Biochemist: The target is a DUF3168 domain-containing protein from Alphaproteobacteria.

Target sequence: MESALIAELLAAPSVKAKVVKRINWVRRPQGEALPAIVLHVIDRTPDVHHGGASGVVQARVQVDCWAASYAAAKSLARAVETALTARAFSRGAVRFDVILSIAERDDSFEEAGKPVFRTSLDLMVHHAAAS

Starting minibinder: HHLSAAERARQDQLAKLRRFIRIVDRLIDGVDEAARSADGEGLERLRHRRRSYVRLRRKVLQRLRAVEAQ

Backbone model:
């Protein structure tokens, strides 16, 4: 799942143009330029079917869209939603049946005396192994 | 009609969440259609997938109700 999400985001021109390659899981690298994306798996529901696996996994993924302005953070969040949500797709060995953005939160911080903005998306991700 | 920027954002979020409910309902309908001609392990996989979509629908609806209550 994790590498497939990064690959799909980098395949979206509107995302790629903004972040180039600045997409990371868990931690934003020290000194990394903005805009950037950081993703977190918040929760993962295992497939616990009696007698066999369905192959479907539900994951809650937080996507942090970091930017030097509020407008740029929101614009990056919209590009992420367009690239990932409300469609089925496959990337590598992963099939994504559906991704829905269920919540959005805005925050601001200060880094080295300058404002930094973050828009966080909560995604519900339904995925399986590609057949 | 003049809505504040905050109220416009809320209305956009409501519209998005309502669209997501319709998407999930279509996914459930597709599973139900496929299940009519499935049996054995194939039917059980469809039933599990259906339960997953019902859980997704519940979460989207919960969020929709929370935004409505703002």
């Amino acid at each position: 799942m994790e590498s497939a999400l990064i690959a799909e985001l980098l395949a979206a021109p509107s995302v790629k143009a903004k972040v180039v390659k600045r997409i990371n899981w868990v931690r934003r690298p020290q000194g990394e330029a903005l805009p950037a994306i950081v993703l977190h798996v918040i929760d993962r529901t295992p497939d616990v079917h009696h007698g066999g696996a369905s192959g479907v996994v539900q994951a809650r993924v937080q996507v942090d869209c970091w930017a030097a302005s509020y407008a740029a953070a929101k614009s990056l969040a919209r590009a992420v939603e367009t690239a990932l949500t409300a469609r089925a797709f496959s990337r590598g060995a992963v099939r994504f049946d559906v991704i829905l953005s269920i919540a959005e939160r805005d925050d601001s911080f200060e880094e080295a005396g300058k404002p930094v903005f973050r828009t966080s998306l909560d995604l519900m991700v339904h995925h399986a192994a590609a057949s | 009609h003049h809505l504040s920027a905050a109220e416009r954002a809320r209305q956009d979020q409501l519209a998005k969440l309502r669209r997501f409910i319709r998407i999930v309902d279509r996914l459930i309908d597709g599973v139900d259609e496929a299940a009519r001609s499935a049996d054995g392990e194939g039917l059980e996989r469809l039933r599990h997938r259906r339960r997953s979509y019902v859980r997704l629908r519940r979460k989207v609806l919960q969020r929709l109700r929370a935004v409505e209550a703002q």

Structural biologist: All structures and binding effects here are computed estimates, with no experimental test behind them.

Biochemist: With the starting binder as the template, what does S to L at position 52 do?

Structural biologist: It is predicted to impair binding. S52, on the binder's second helix, lightly touches the target's V56, Q58 and H126. The leucine mutant cannot be placed reliably on the target, perhaps because the larger side chain crowds this spot.

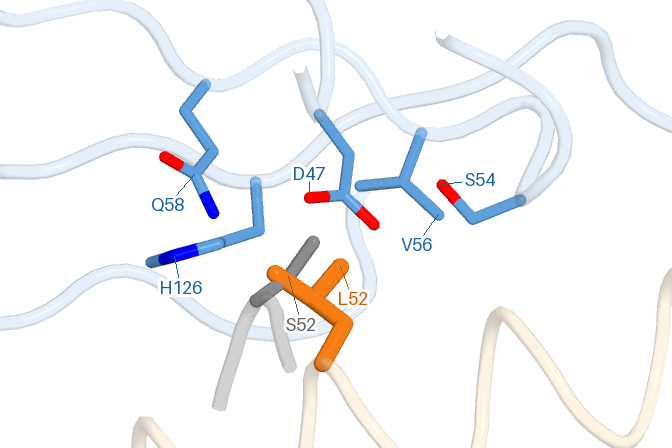
S to L at position 52, with the old side chain gray, the new one orange, and target residues D47, S54, V56, Q58 and H126 blue. Here and below, any dashes link polar atoms that lie close in one sampled model; the description keeps to bonds found in a majority of the models.

Biochemist: What about R to I at position 63?

Structural biologist: This mutation is predicted to diminish binding. R63, late in the second helix, rests against the target's I102 and hydrogen bonds to its backbone. An isoleucine side chain cannot make that bond, which may be why the mutant has no dependable placement.

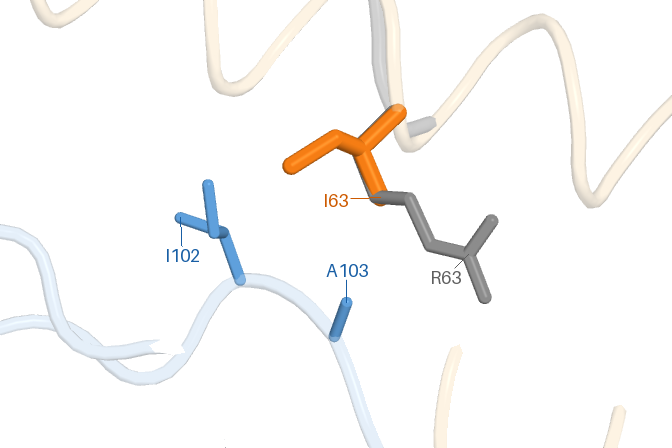
R to I at position 63, overlaid on the template's pose beside target I102 and A103.

Biochemist: And R to K at position 63?

Structural biologist: Lysine is also predicted to impair binding. The positive charge survives, yet the binder's position becomes uncertain. Together, the two mutants suggest that the contact with target I102 depends on arginine's reach or its broad hydrogen-bonding tip.

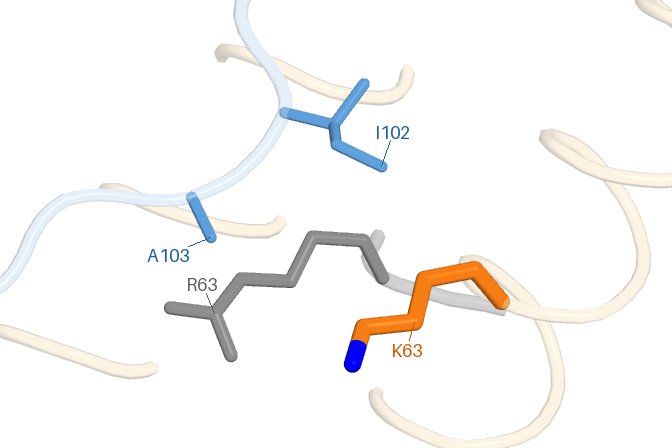
R to K at position 63, with target I102 and A103.

Biochemist: How does L to I at position 17 fare?

Structural biologist: The swap is predicted to diminish binding. L17, on the first helix, only grazes the target's S101 and I102, and the mutant gives no trustworthy complex. Isoleucine branches near the backbone and suits helices less well, but those faint contacts don't establish a cause.

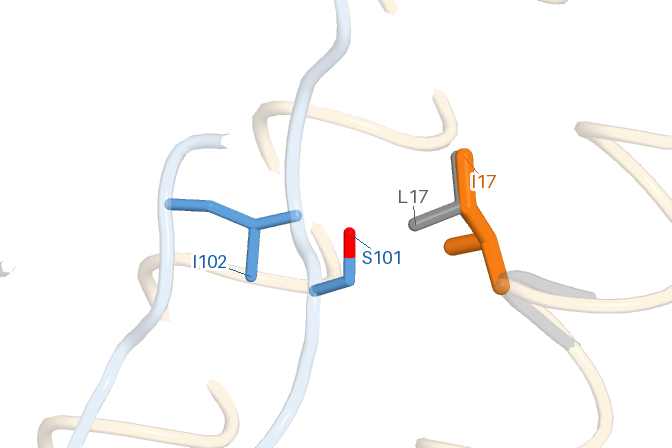
L to I at position 17, overlaid on the template's pose beside target S101 and I102.

Biochemist: What happens with Y to D at position 53?

Structural biologist: Aspartate is predicted to impair binding. Y53, on the second helix, lies against the target's H126, whereas the mutant's placement is unresolved. Losing the ring may be costly, as may bringing a negative charge near the target's D97.

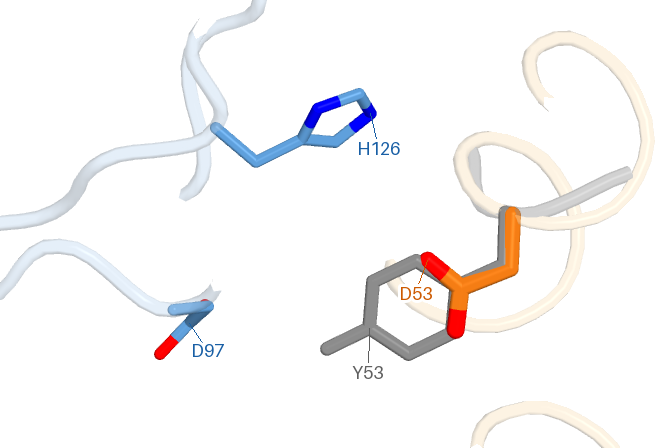
Y to D at position 53, overlaid on the template's pose beside target D97 and H126.

Biochemist: And S to H at position 52?

Structural biologist: That is predicted to diminish binding. Serine's light contacts with target V56, Q58 and H126 give way to an uncertain complex. Histidine and leucine differ in polarity but both exceed serine in size, so bulk is a plausible shared problem.

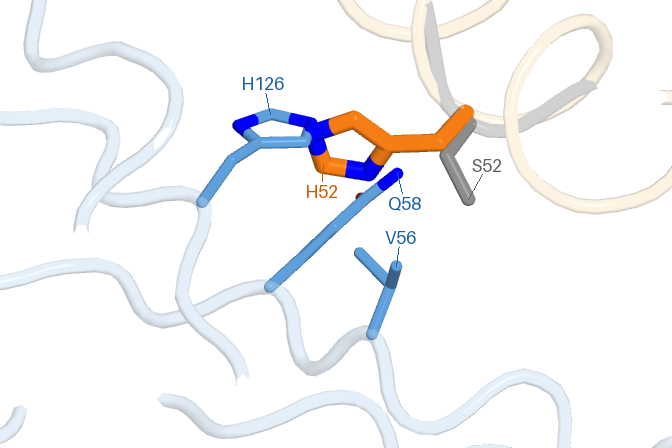
S to H at position 52, overlaid on the template's pose beside target V56, Q58 and H126.

Biochemist: What does F to L at position 20 do?

Structural biologist: Leucine here is predicted to impair binding. F20, on the first helix, presses against L100 and S101 in a target strand. The mutant has no reliable fit, suggesting that a smaller hydrophobic group cannot replace the flat ring.

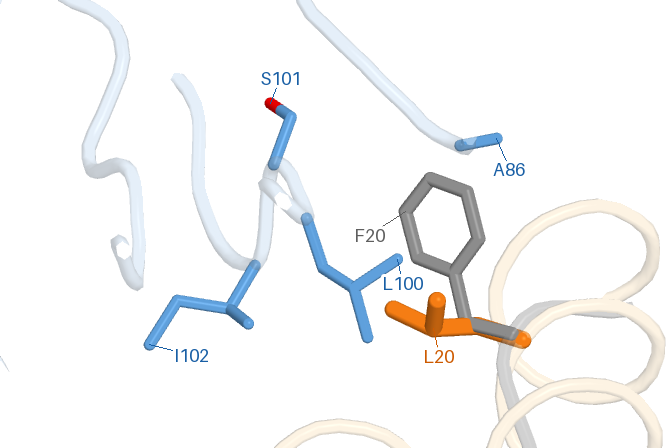
F to L at position 20, overlaid on the template's pose beside target A86, L100, S101 and I102.

Biochemist: And F to Y at position 20?

Structural biologist: Tyrosine is predicted to improve binding greatly. Its ring keeps the packing against target L100 and S101, while its hydroxyl hydrogen bonds to the S101 backbone. The binder's K16 gains a bond to that backbone too. These directional bonds probably help anchor the helix against the strand. This mutant becomes the template.

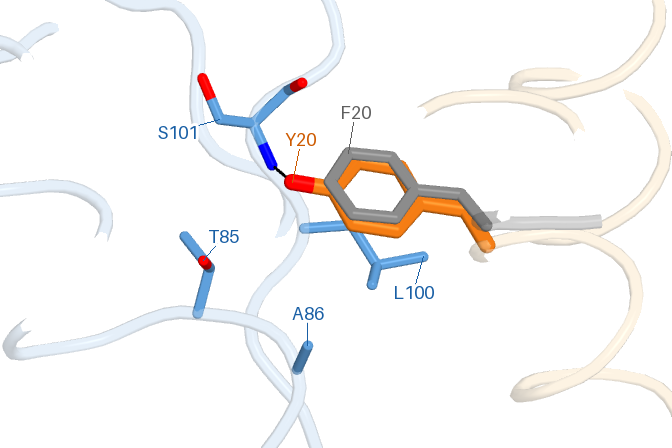
F to Y at position 20, with target T85, A86, L100 and S101.

Biochemist: How about K to P at position 59?

Structural biologist: It is predicted to diminish binding. K59 leans on the target's M124, while proline makes no lasting contact, and the binder's R63 loses its bond to the target's I102 backbone. Proline lacks the backbone hydrogen a helix needs, so it may distort the second helix.

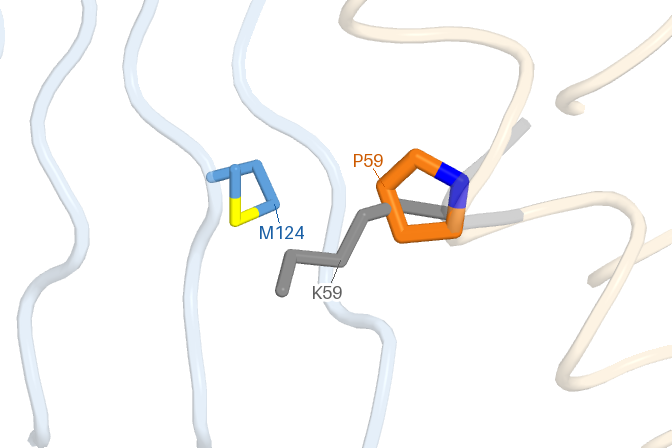
K to P at position 59, with target M124.

Biochemist: What comes of R to H at position 55?

Structural biologist: Predicted binding is about the same. Either side chain at this second-helix position merely brushes the target's Q58, so there seems little to lose or gain. The template keeps arginine.

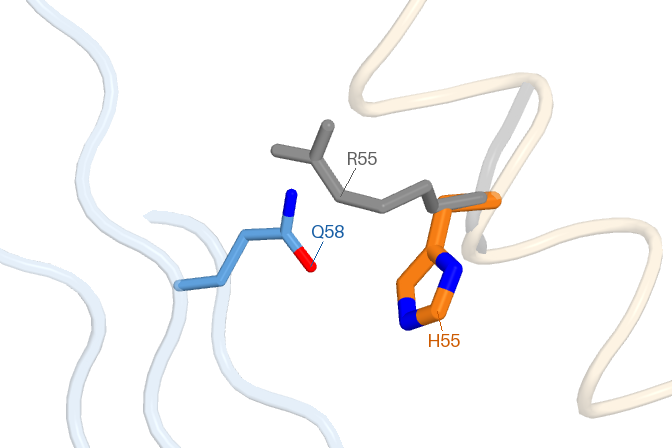
R to H at position 55, with target Q58.

Biochemist: And L to M at position 56?

Structural biologist: Methionine is predicted to leave binding essentially unchanged. L56, on the second helix, sits against the target's L100, M124 and H126. Methionine keeps those contacts and also reaches target V98. Both hydrophobic side chains apparently cover this patch adequately, and leucine stays.

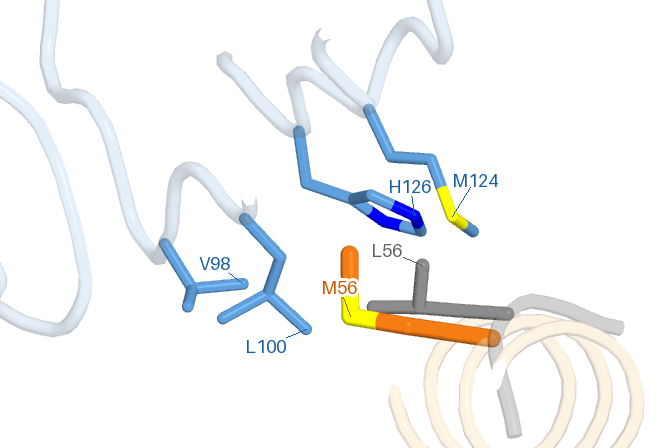
L to M at position 56, with target V98, L100, M124 and H126.

Biochemist: What about S to A at position 52?

Structural biologist: Little change in binding is predicted. In this template, S52 hydrogen bonds to the target's Q58. Alanine only skims target Q58 and H126, but the binder's R55 picks up a bond to Q58, possibly compensating. Small size seems to matter more than the hydroxyl. Serine is retained.

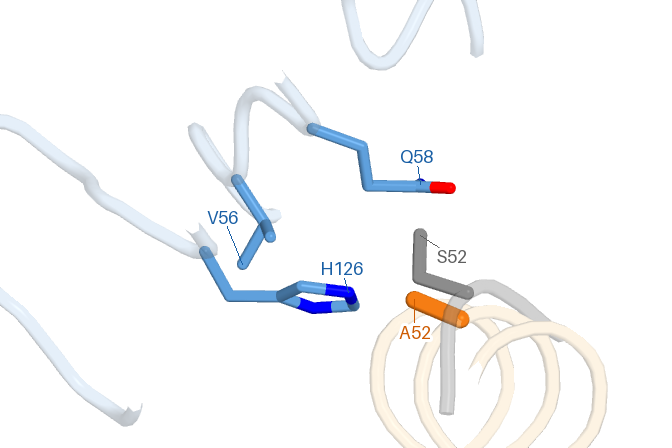
S to A at position 52, with target V56, Q58 and H126.

Biochemist: How does Y to F at position 53 fare?

Structural biologist: This mutation is predicted to boost binding. Y53 makes only glancing contact with target D97 and H126 in the current template, whereas phenylalanine packs against both. Dropping the hydroxyl may let the ring settle closer, and a preference for a nonpolar ring would also fit the aspartate result. F53 joins Y20 in the template.

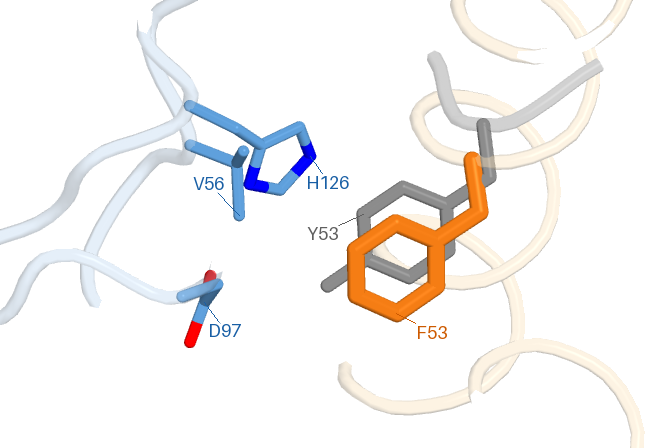
Y to F at position 53, with target V56, D97 and H126.

Biochemist: And R to H at position 49?

Structural biologist: Histidine is predicted to impair binding severely. R49, on the second helix, lies near the target's like-charged R95 in the starting design, but in this template it forms a salt bridge with target D97. Histidine, shorter and mostly neutral, rests on target V56 instead. The lost charge pairing is the likely cause.

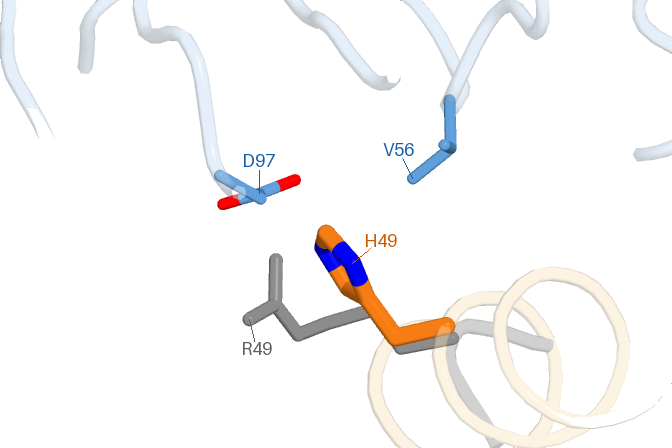
R to H at position 49, with target V56 and D97.

Biochemist: What does Y to H at position 20 do?

Structural biologist: It is predicted to diminish binding. Histidine keeps the contact with target L100 and the bond to the S101 backbone, but no longer packs against S101. The binder's K16 trades its own bond to that backbone for simple packing and sits near the target's positive R78. Tyrosine's longer side chain seems to support this whole arrangement better, and it stays.

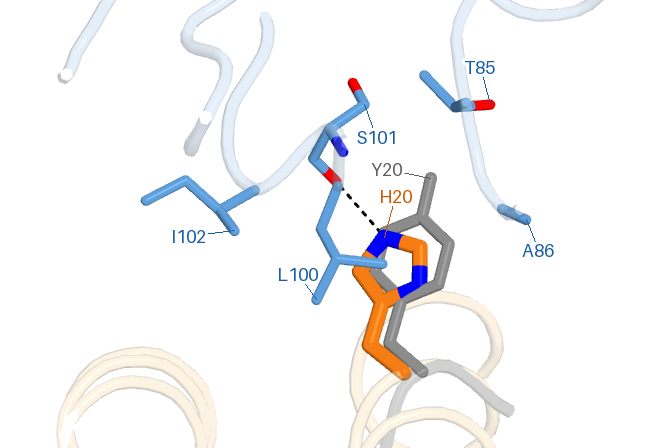
Y to H at position 20, with target T85, A86, L100, S101 and I102.

Biochemist: How about I to L at position 23?

Structural biologist: The predicted effect on binding is roughly neutral. From the first helix, both side chains meet A86 in a target loop, a contact that seems indifferent to their branching. The template keeps isoleucine.

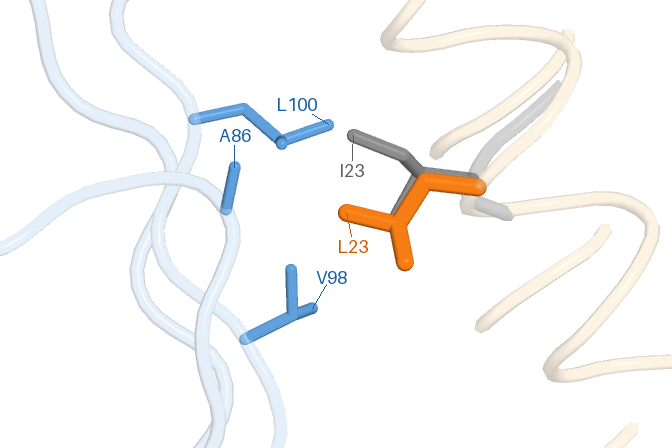
I to L at position 23, with target A86, V98 and L100.

Biochemist: And Q to M at position 13?

Structural biologist: Methionine is predicted to improve binding. Q13, on the first helix, hydrogen bonds to the target's I102 backbone, while methionine lies against target I102 and A103. Covering those nonpolar residues may be worth more than a hydrogen bond that water can also supply. M13 is carried into the template.

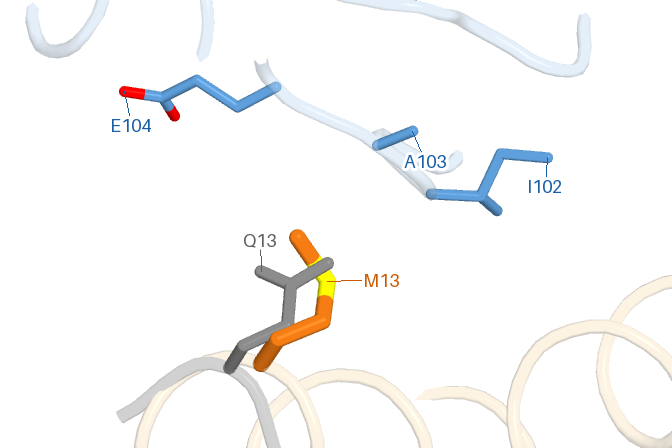
Q to M at position 13, with target I102, A103 and E104.

Biochemist: What happens with A to E at position 34?

Structural biologist: Binding is predicted to hold about steady. Neither residue at this first-helix position makes a persistent contact with the target, which probably explains why the added charge matters little. Alanine remains.

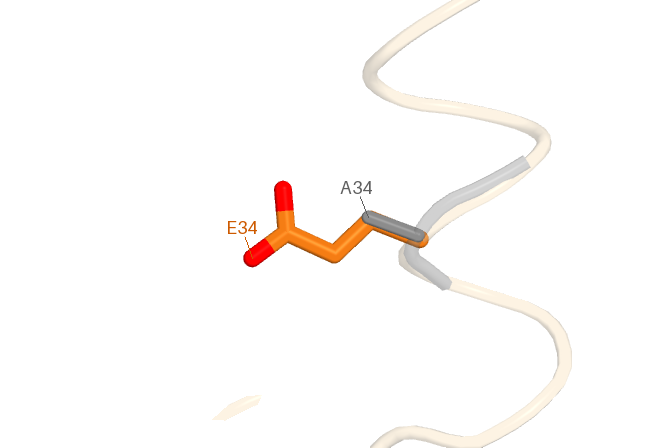
A to E at position 34, with no target residue close enough to draw.

Biochemist: And L to E at position 27?

Structural biologist: Glutamate is predicted to diminish binding. L27, on the first helix, nestles against the target's V98. Glutamate gives up that hydrophobic contact and just grazes target D97, where two negative charges are probably a poor match. Leucine is kept.

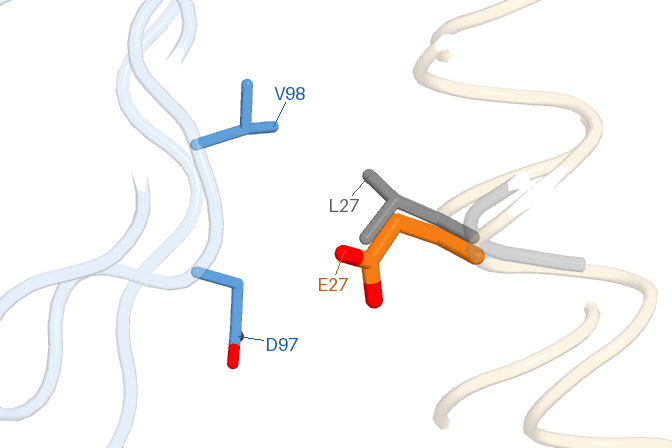
L to E at position 27, with target D97 and V98.

Biochemist: Which design comes out best overall?

Structural biologist: The one combining F to Y at position 20, Y to F at position 53 and Q to M at position 13. Together they are predicted to improve binding greatly over the start, with a confidently modeled interface.

Final sequence: HHLSAAERARQDMLAKLRRYIRIVDRLIDGVDEAARSADGEGLERLRHRRRSFVRLRRKVLQRLRAVEAQ

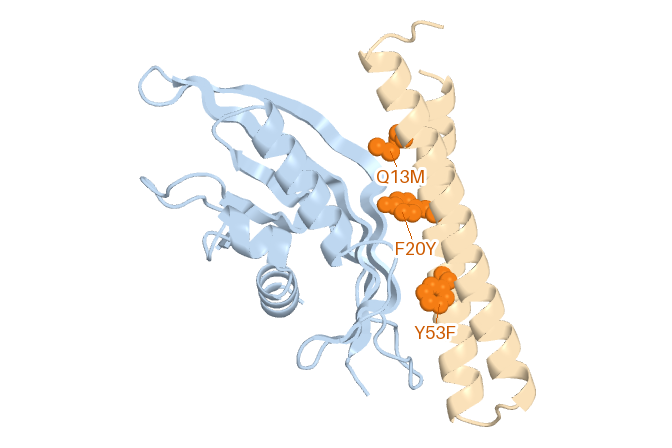
The whole final complex, with the target pale blue, the binder pale orange and the side chains that differ from the start as orange spheres.

Biochemist: So what does this target want from a binder?

Structural biologist: The predictions favor hydrophobic packing across its strands, secured by backbone hydrogen bonds and salt bridges. On the binder's first helix, that means tyrosine at 20 for target L100 and S101, methionine at 13 for target I102 and A103, and leucines at 17 and 27 for target I102 and V98, respectively. Isoleucine or leucine serves at 23. K16 pairs with target E81 and bonds to the S101 backbone, though no mutant tests it directly.

On the second helix, they favor arginine at 49 for target D97, arginine at 63 for the target's I102 backbone, and phenylalanine at 53 against target D97 and H126. Position 56 takes leucine or methionine over target L100 and M124, and position 52 suits a small residue such as serine or alanine.

The predictions argue against bulk at 52, acidic side chains at 27 or 53, proline at 59, and leucine or histidine at 20. They also disfavor the conservative swaps to isoleucine at 17 and lysine at 63, and above all trading the salt-bridging arginine at 49 for histidine.